# Fitting a helical minibinder to a Cytophagales solute-binding protein

How can a pair of helices grip a surface that mixes charged side chains, exposed backbone and small nonpolar patches? Polar groups give up water on binding and need partners in return. The target here is a solute-binding protein family 3/N-terminal domain-containing protein from Cytophagales.

Target sequence: MAHKIRLLLFLLLPLWGLSSCDKIPKDPEDSLEKVSGGTLDVGYSENPPWVVKGAQEPTGLEPEMIKAFAKTIKAKVQWHPGTEQQLLEALEKKELHLVVAGLTDDSPWKSKISFTRPYLTLEKKKHVFGVIMGENALVLELEKFLHKKEEELKKERP

Starting binder: SKFKEIVEKAKQATNRIYQEIKNKLWELIEANDDLIRALKKKGNSKKVKKIIKLLKKEIKKLMKLIEKLDKIHGKLIKIFEKLLSQ

Co-folded model of the target and the binder:
């Protein structure tokens, strides 16, 4: 384990010494910059109790977490209903920033999109959100938010 | 085409390995956050506070490592997508 981490760090060091450009783009679409203070486009598909279809917007565990996250980056959420397949295709085409549908990390879509780190493991299933592959600044902000929420909940438990 | 198949396979492997490494770094962060929480339950001595401060410093380094990995991954994906669009 420590050897693999040391090897990773060693491989990254030469890139640090060669990188002198301050303006090299990090993400293909700069999604975090664009959605901060703007609009976060989130696809959803009904999957109770994770995502529950509502009259004007979805409810449930995952939409509530996404609304809380959007507030931290001062973004408005625009909700887009659809089937899981339609939403994942839209995510692959970068027409959505995020998808909530009770997804698990064993989804066959992992070759075409990225998933967040699991935010919950239940009955050996690891629950994730769907995200645009390579929009890692946005994904990292979301993963930091999820981590902070998990740590807050763990402080309240004995 | 054979070339585009090679690019697609490189993209898939890059994304899979990236996610495996990133998930392991998050596991390491969580293990150390669990330790910090356990230390806080043992007391609030000067010695305990010092250890917690050191652990938080290392956690910040791990998060910066994730950030650096994210930058490399994003650049690679951009290159693969450009090659696939040609």

All structures and binding effects are computed, not measured. Each variant carries swaps in the template, meaning the best binder so far.

## The second helix and the central face

Problem: Binder D70 rests against target N136 and hydrogen-bonds to it through the backbone. Is predicted binding stronger or weaker with D70N?

Solution: Much stronger, so D70N enters the template. N70 keeps the same contacts, while binder Q19 and K22 gain hydrogen bonds to the target backbone. A neutral amide may be cheaper to bury than a carboxylate.

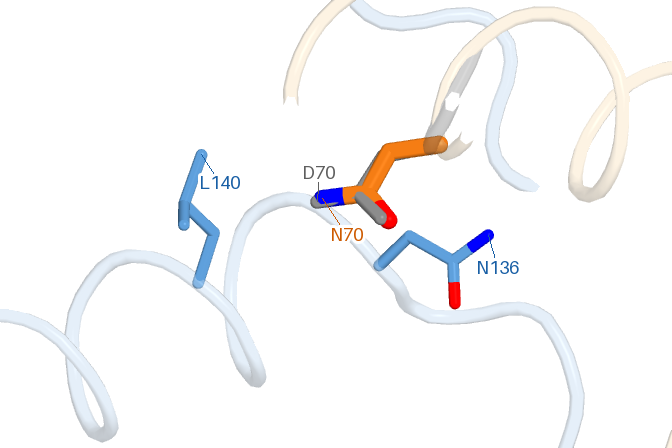
D70N beside target N136 and L140, with the old side chain gray, the new one orange and target residues blue. These views use one predicted model apiece and draw its polar contacts as dashes; the text follows the consensus of the predictions, so the two can differ.

Problem: Binder K22 forms a salt bridge with target E143 and bonds to the backbone of target F115. How does K22E look for binding?

Solution: Poor; predicted binding deteriorates sharply. No reliable bound arrangement emerges. Glutamate would probably repel E143, and it cannot donate lysine's hydrogen bond.

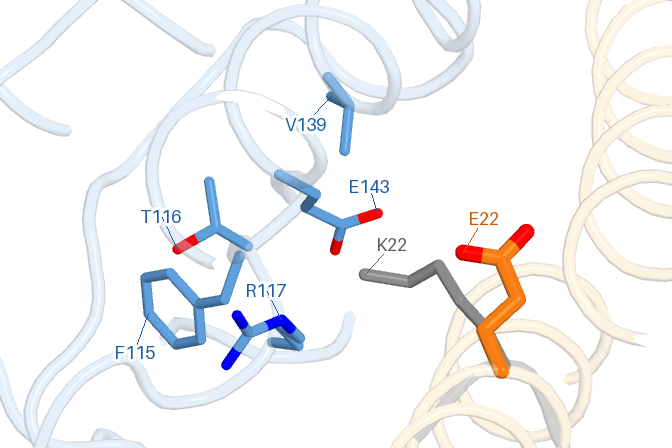
K22E overlaid on the template's pose, near target F115, R117 and E143.

Problem: Binder I29 grazes target H147. What is the net effect of I29Y?

Solution: Essentially none is predicted, and I29 stays. Tyrosine meets H147 more fully, but contacts lost elsewhere may offset that.

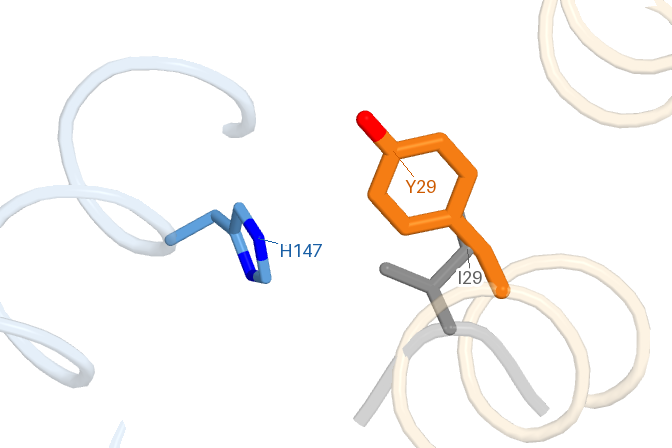
I29Y beside target H147.

Problem: Binder E30 pairs with target R117 near the like-charged E150, and binder M63 lies against target K144. Does E30N with M63R favour or disfavour binding?

Solution: The pair strongly disfavours modelled binding. N30 hydrogen-bonds to target R117 and H147 without a salt bridge, while R63 only brushes K144 and H147. Placing arginine near lysine may be costly, but neither swap is tested alone.

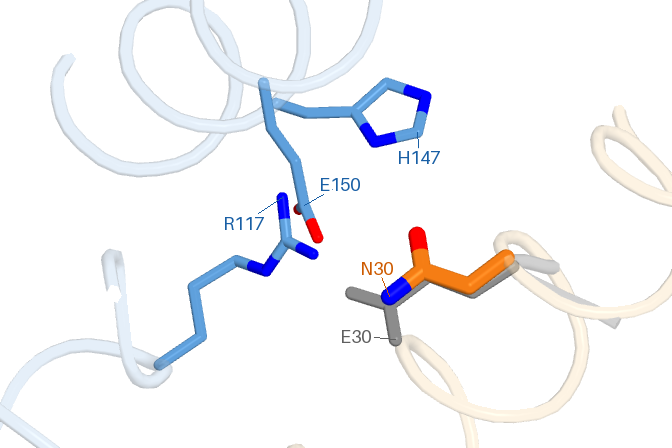
E30N near target R117, H147 and E150, with the old binder overlaid on the new pose.

## The target's loops

Problem: Binder Q19 hydrogen-bonds to the backbone of target K110 and F115. Should the Q19F variant bind more strongly or more weakly?

Solution: Far more weakly, by prediction. The ring touches target D105 and F115 but cannot replace the hydrogen bonds, probably leaving backbone groups unsatisfied.

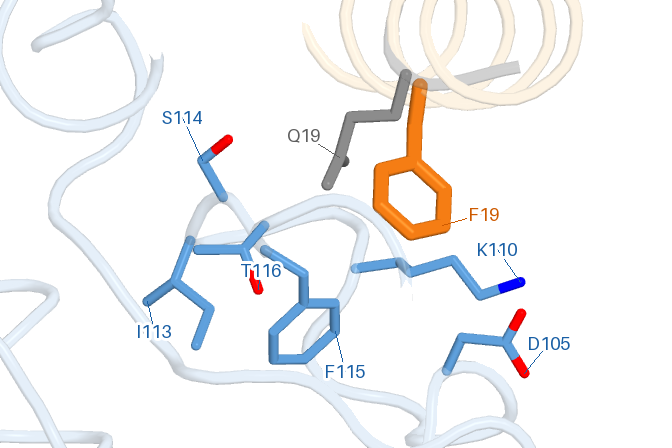
Q19F among target D105, K110 and F115.

Problem: Binder N15 bonds to the backbone of target K110 and I113 and touches M133. How does N15I look?

Solution: Poor, with a large drop in computed binding. Isoleucine contacts target S111 and M133, but the backbone bonds vanish, as does binder Y18's bond to target N136. Nonpolar contact seems an inadequate substitute for the amide.

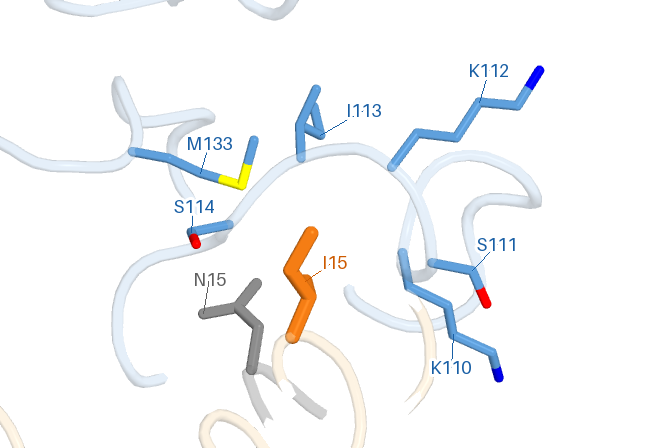
N15I among target K110, S111, I113 and M133.

Problem: Binder I77 nestles against target P28, M133 and G134. What net effect does I77E have?

Solution: A large predicted loss. Of those partners only M133 remains, and binder N15 loses its bonds to the target backbone. This largely nonpolar patch probably offers little compensation for burying a charge.

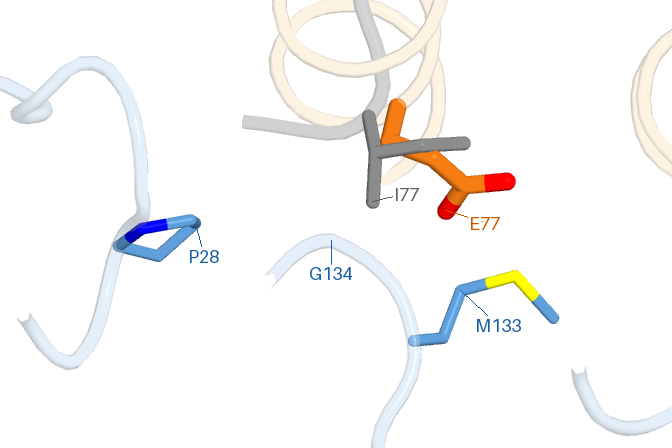
I77E beside target P28, M133 and G134.

Problem: Binder E67 skims target L140, and binder K78 leans on target P28. Does E67W with K78Y favour or disfavour binding?

Solution: It heavily disfavours predicted binding. W67 reaches target K23, I24 and P25, and Y78 stays on P28. Binder I77 loses P28 and binder Q19 its bond to target K110, suggesting a disturbed fit that cannot be assigned to either swap.

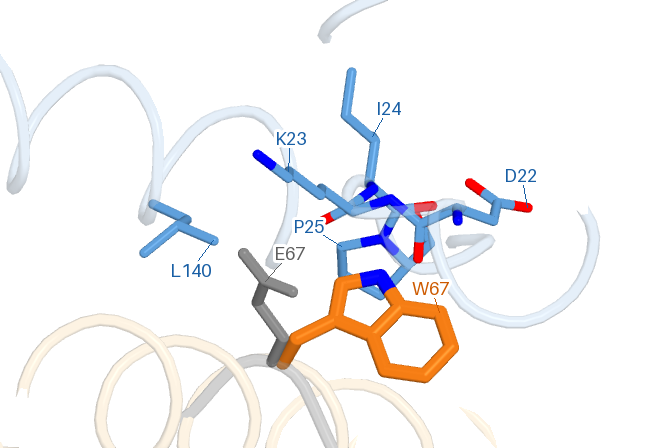
E67W with target K23, I24, P25 and L140.

Problem: Binder Q19 still links the backbone of target K110 and F115. Stronger or weaker with Q19R?

Solution: Much weaker in the model. Arginine keeps the K110 bond, loses the F115 bond and brings positive charge close to that lysine. Hydrogen-bond donors evidently need suitable reach and charge too.

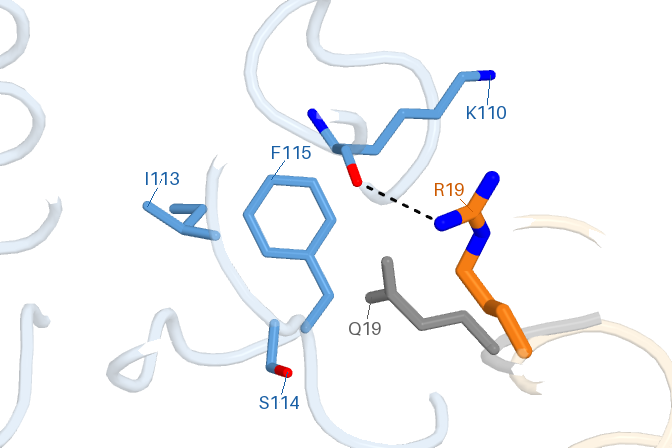
Q19R beside target K110 and F115.

## Along the first helix

Problem: Binder K41 contacts P158, the target's last residue. What is the net effect of K41Q?

Solution: No appreciable change is computed, so K41 stays. Glutamine scarcely reaches P158, suggesting that this peripheral contact contributes little.

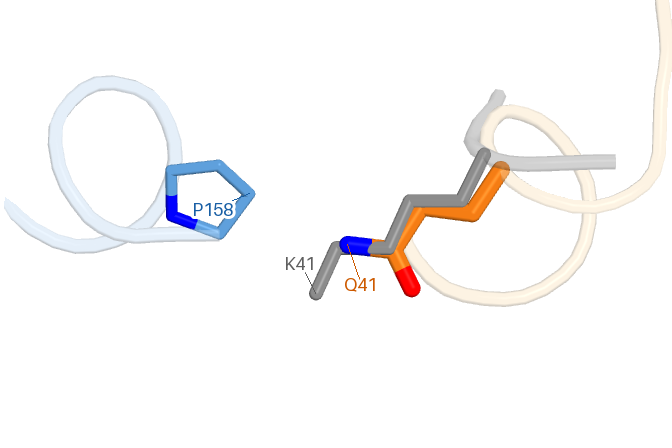
K41Q beside target P158.

Problem: Binder W26 sits among target R117, E143, K144 and H147, hydrogen-bonding to E143. Does W26K favour or disfavour binding?

Solution: It greatly disfavours predicted binding, and the binder can no longer be placed with confidence. Although this pocket carries charges, its side-chain stems probably need a broad ring to cover them.

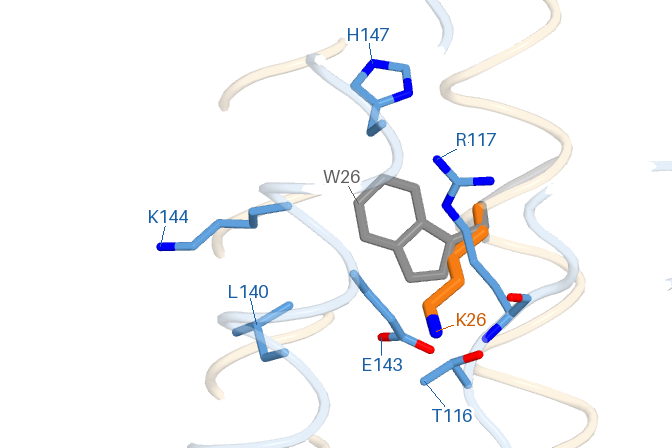
W26K overlaid on the template's pose, among target R117, E143, K144 and H147.

Problem: Binder D34 makes a salt bridge with target K154 but lies near target E151. Is binding stronger or weaker with D34Y?

Solution: Neither; the predictions are about equal, and D34 stays. Tyrosine finds no lasting partner. Removing attraction and repulsion together may leave the balance unchanged.

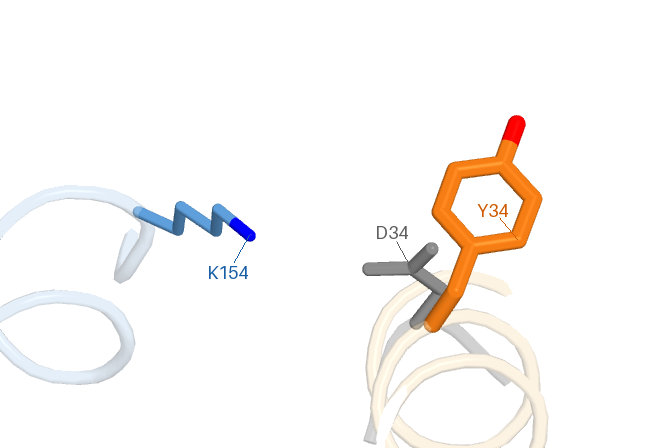
D34Y near target K154.

Problem: Return to binder Q19, bonded to the backbone of target K110 and F115. How does Q19W look?

Solution: Poor; expected binding falls steeply. Tryptophan touches target D105 and bonds to the F115 and T116 backbone, but loses K110, while binder I77 leaves target P28 and G134. Taken together, the replacements suggest that glutamine's slim, neutral amide fits this site particularly well.

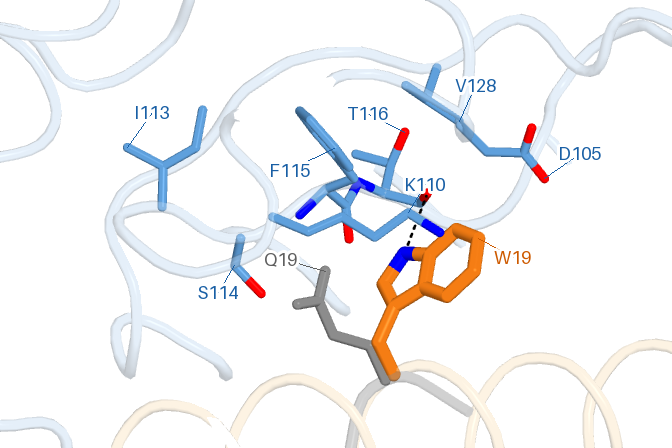
Q19W among target D105, K110, F115 and T116.

Problem: Binder E30 attracts target R117 and repels target E150. What is the net effect of E30K?

Solution: No net effect is predicted, and the template stands. Lysine forms a salt bridge with E150 instead, so either charge apparently finds a partner here.

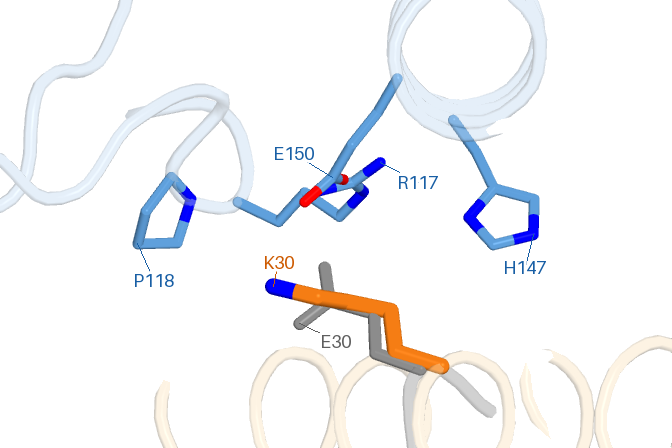
E30K near target R117 and E150.

## The K110–S111 patch and the flanks

Problem: Binder Q12 touches and hydrogen-bonds to target S111. Does Q12E favour or disfavour binding?

Solution: It does neither in the model, so Q12 stays. Glutamate loses the hydrogen bond but lies against target S111 and K112, whose positive charge may compensate.

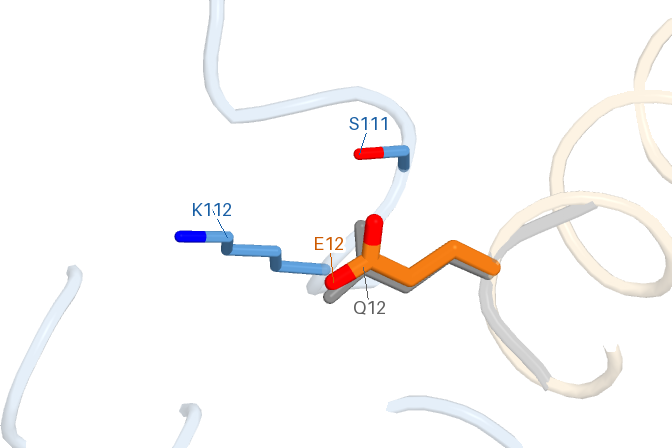
Q12E beside target S111 and K112.

Problem: Binder R16 rests on target S111. Does R16L make binding stronger or weaker?

Solution: Stronger, by prediction, and L16 joins the template. Leucine covers target K110 as well as S111, and binder N15 gains a bond to the S111 backbone. An uncharged side chain plausibly settles more easily beside these lysines.

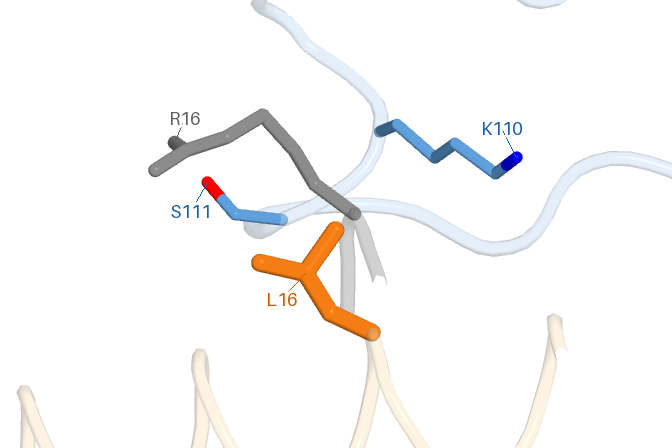
R16L beside target K110 and S111.

Problem: Binder L16 now lies across target K110 and S111. How does L16F look?

Solution: Unremarkable, with modelled binding about unchanged, so leucine stays. Phenylalanine meets the same residues, and binder E20 gains a salt bridge to K110. Leucine may already supply enough nonpolar surface.

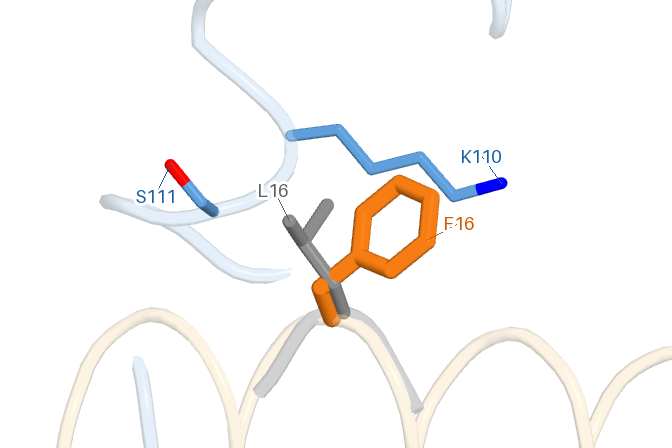
L16F beside target K110 and S111.

Problem: Binder E30 pairs with target R117, and binder K78 touches target P28. What is the net effect of E30D with K78F?

Solution: A predicted gain, and both swaps are kept. D30 preserves the salt bridge, now lying near target E151 rather than E150. F78 spreads over target I24, P25 and P28, and binder I79 also reaches I24. Wider nonpolar contact is a plausible reason, though no variant separates the swaps.

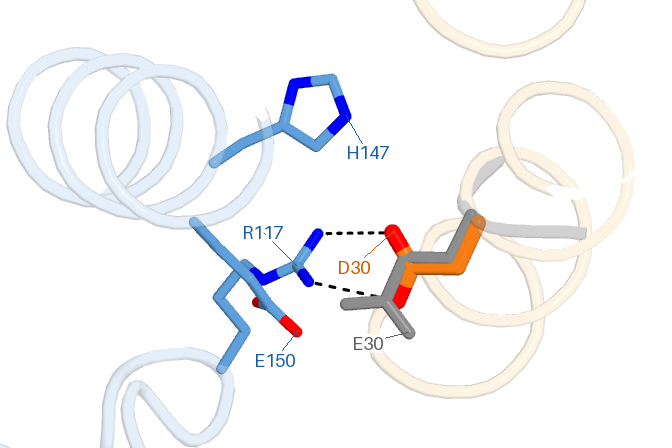
E30D near target R117, H147 and E150.

## The whole interface

The best design carries R16L, E30D, D70N and K78F, and is predicted to bind far better than the start.

Final binder: SKFKEIVEKAKQATNLIYQEIKNKLWELIDANDDLIRALKKKGNSKKVKKIIKLLKKEIKKLMKLIEKLNKIHGKLIFIFEKLLSQ

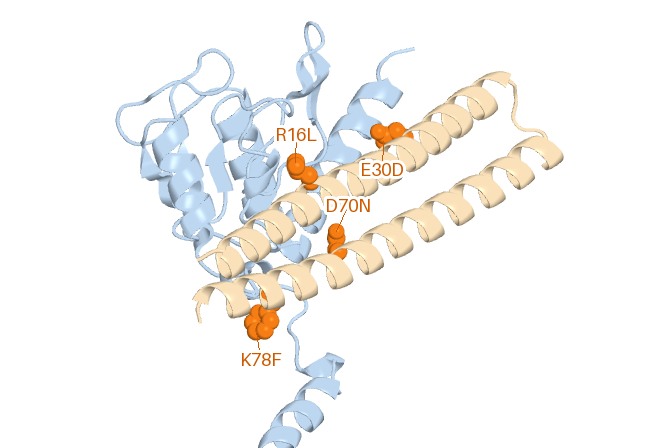
The final complex, with the target pale blue, the binder pale orange and changed side chains as orange spheres.

The predictions favour binder amides at N15 and Q19 to meet the target's backbone, a positive K22 beside target E143, and a broad W26 ring in the neighbouring pocket. They also favour a neutral N70 against target N136 and nonpolar side chains at binder positions 16 and 77. Binder D30 and F78 are supported only as a pair, while positions 12, 29, 34 and 41 tolerate the swaps tried.

The changes to avoid, by these predictions, are bulky or positive replacements at binder position 19, a purely nonpolar side chain at 15, negative charge at 22, 70 or 77, and trading the ring at 26 for lysine.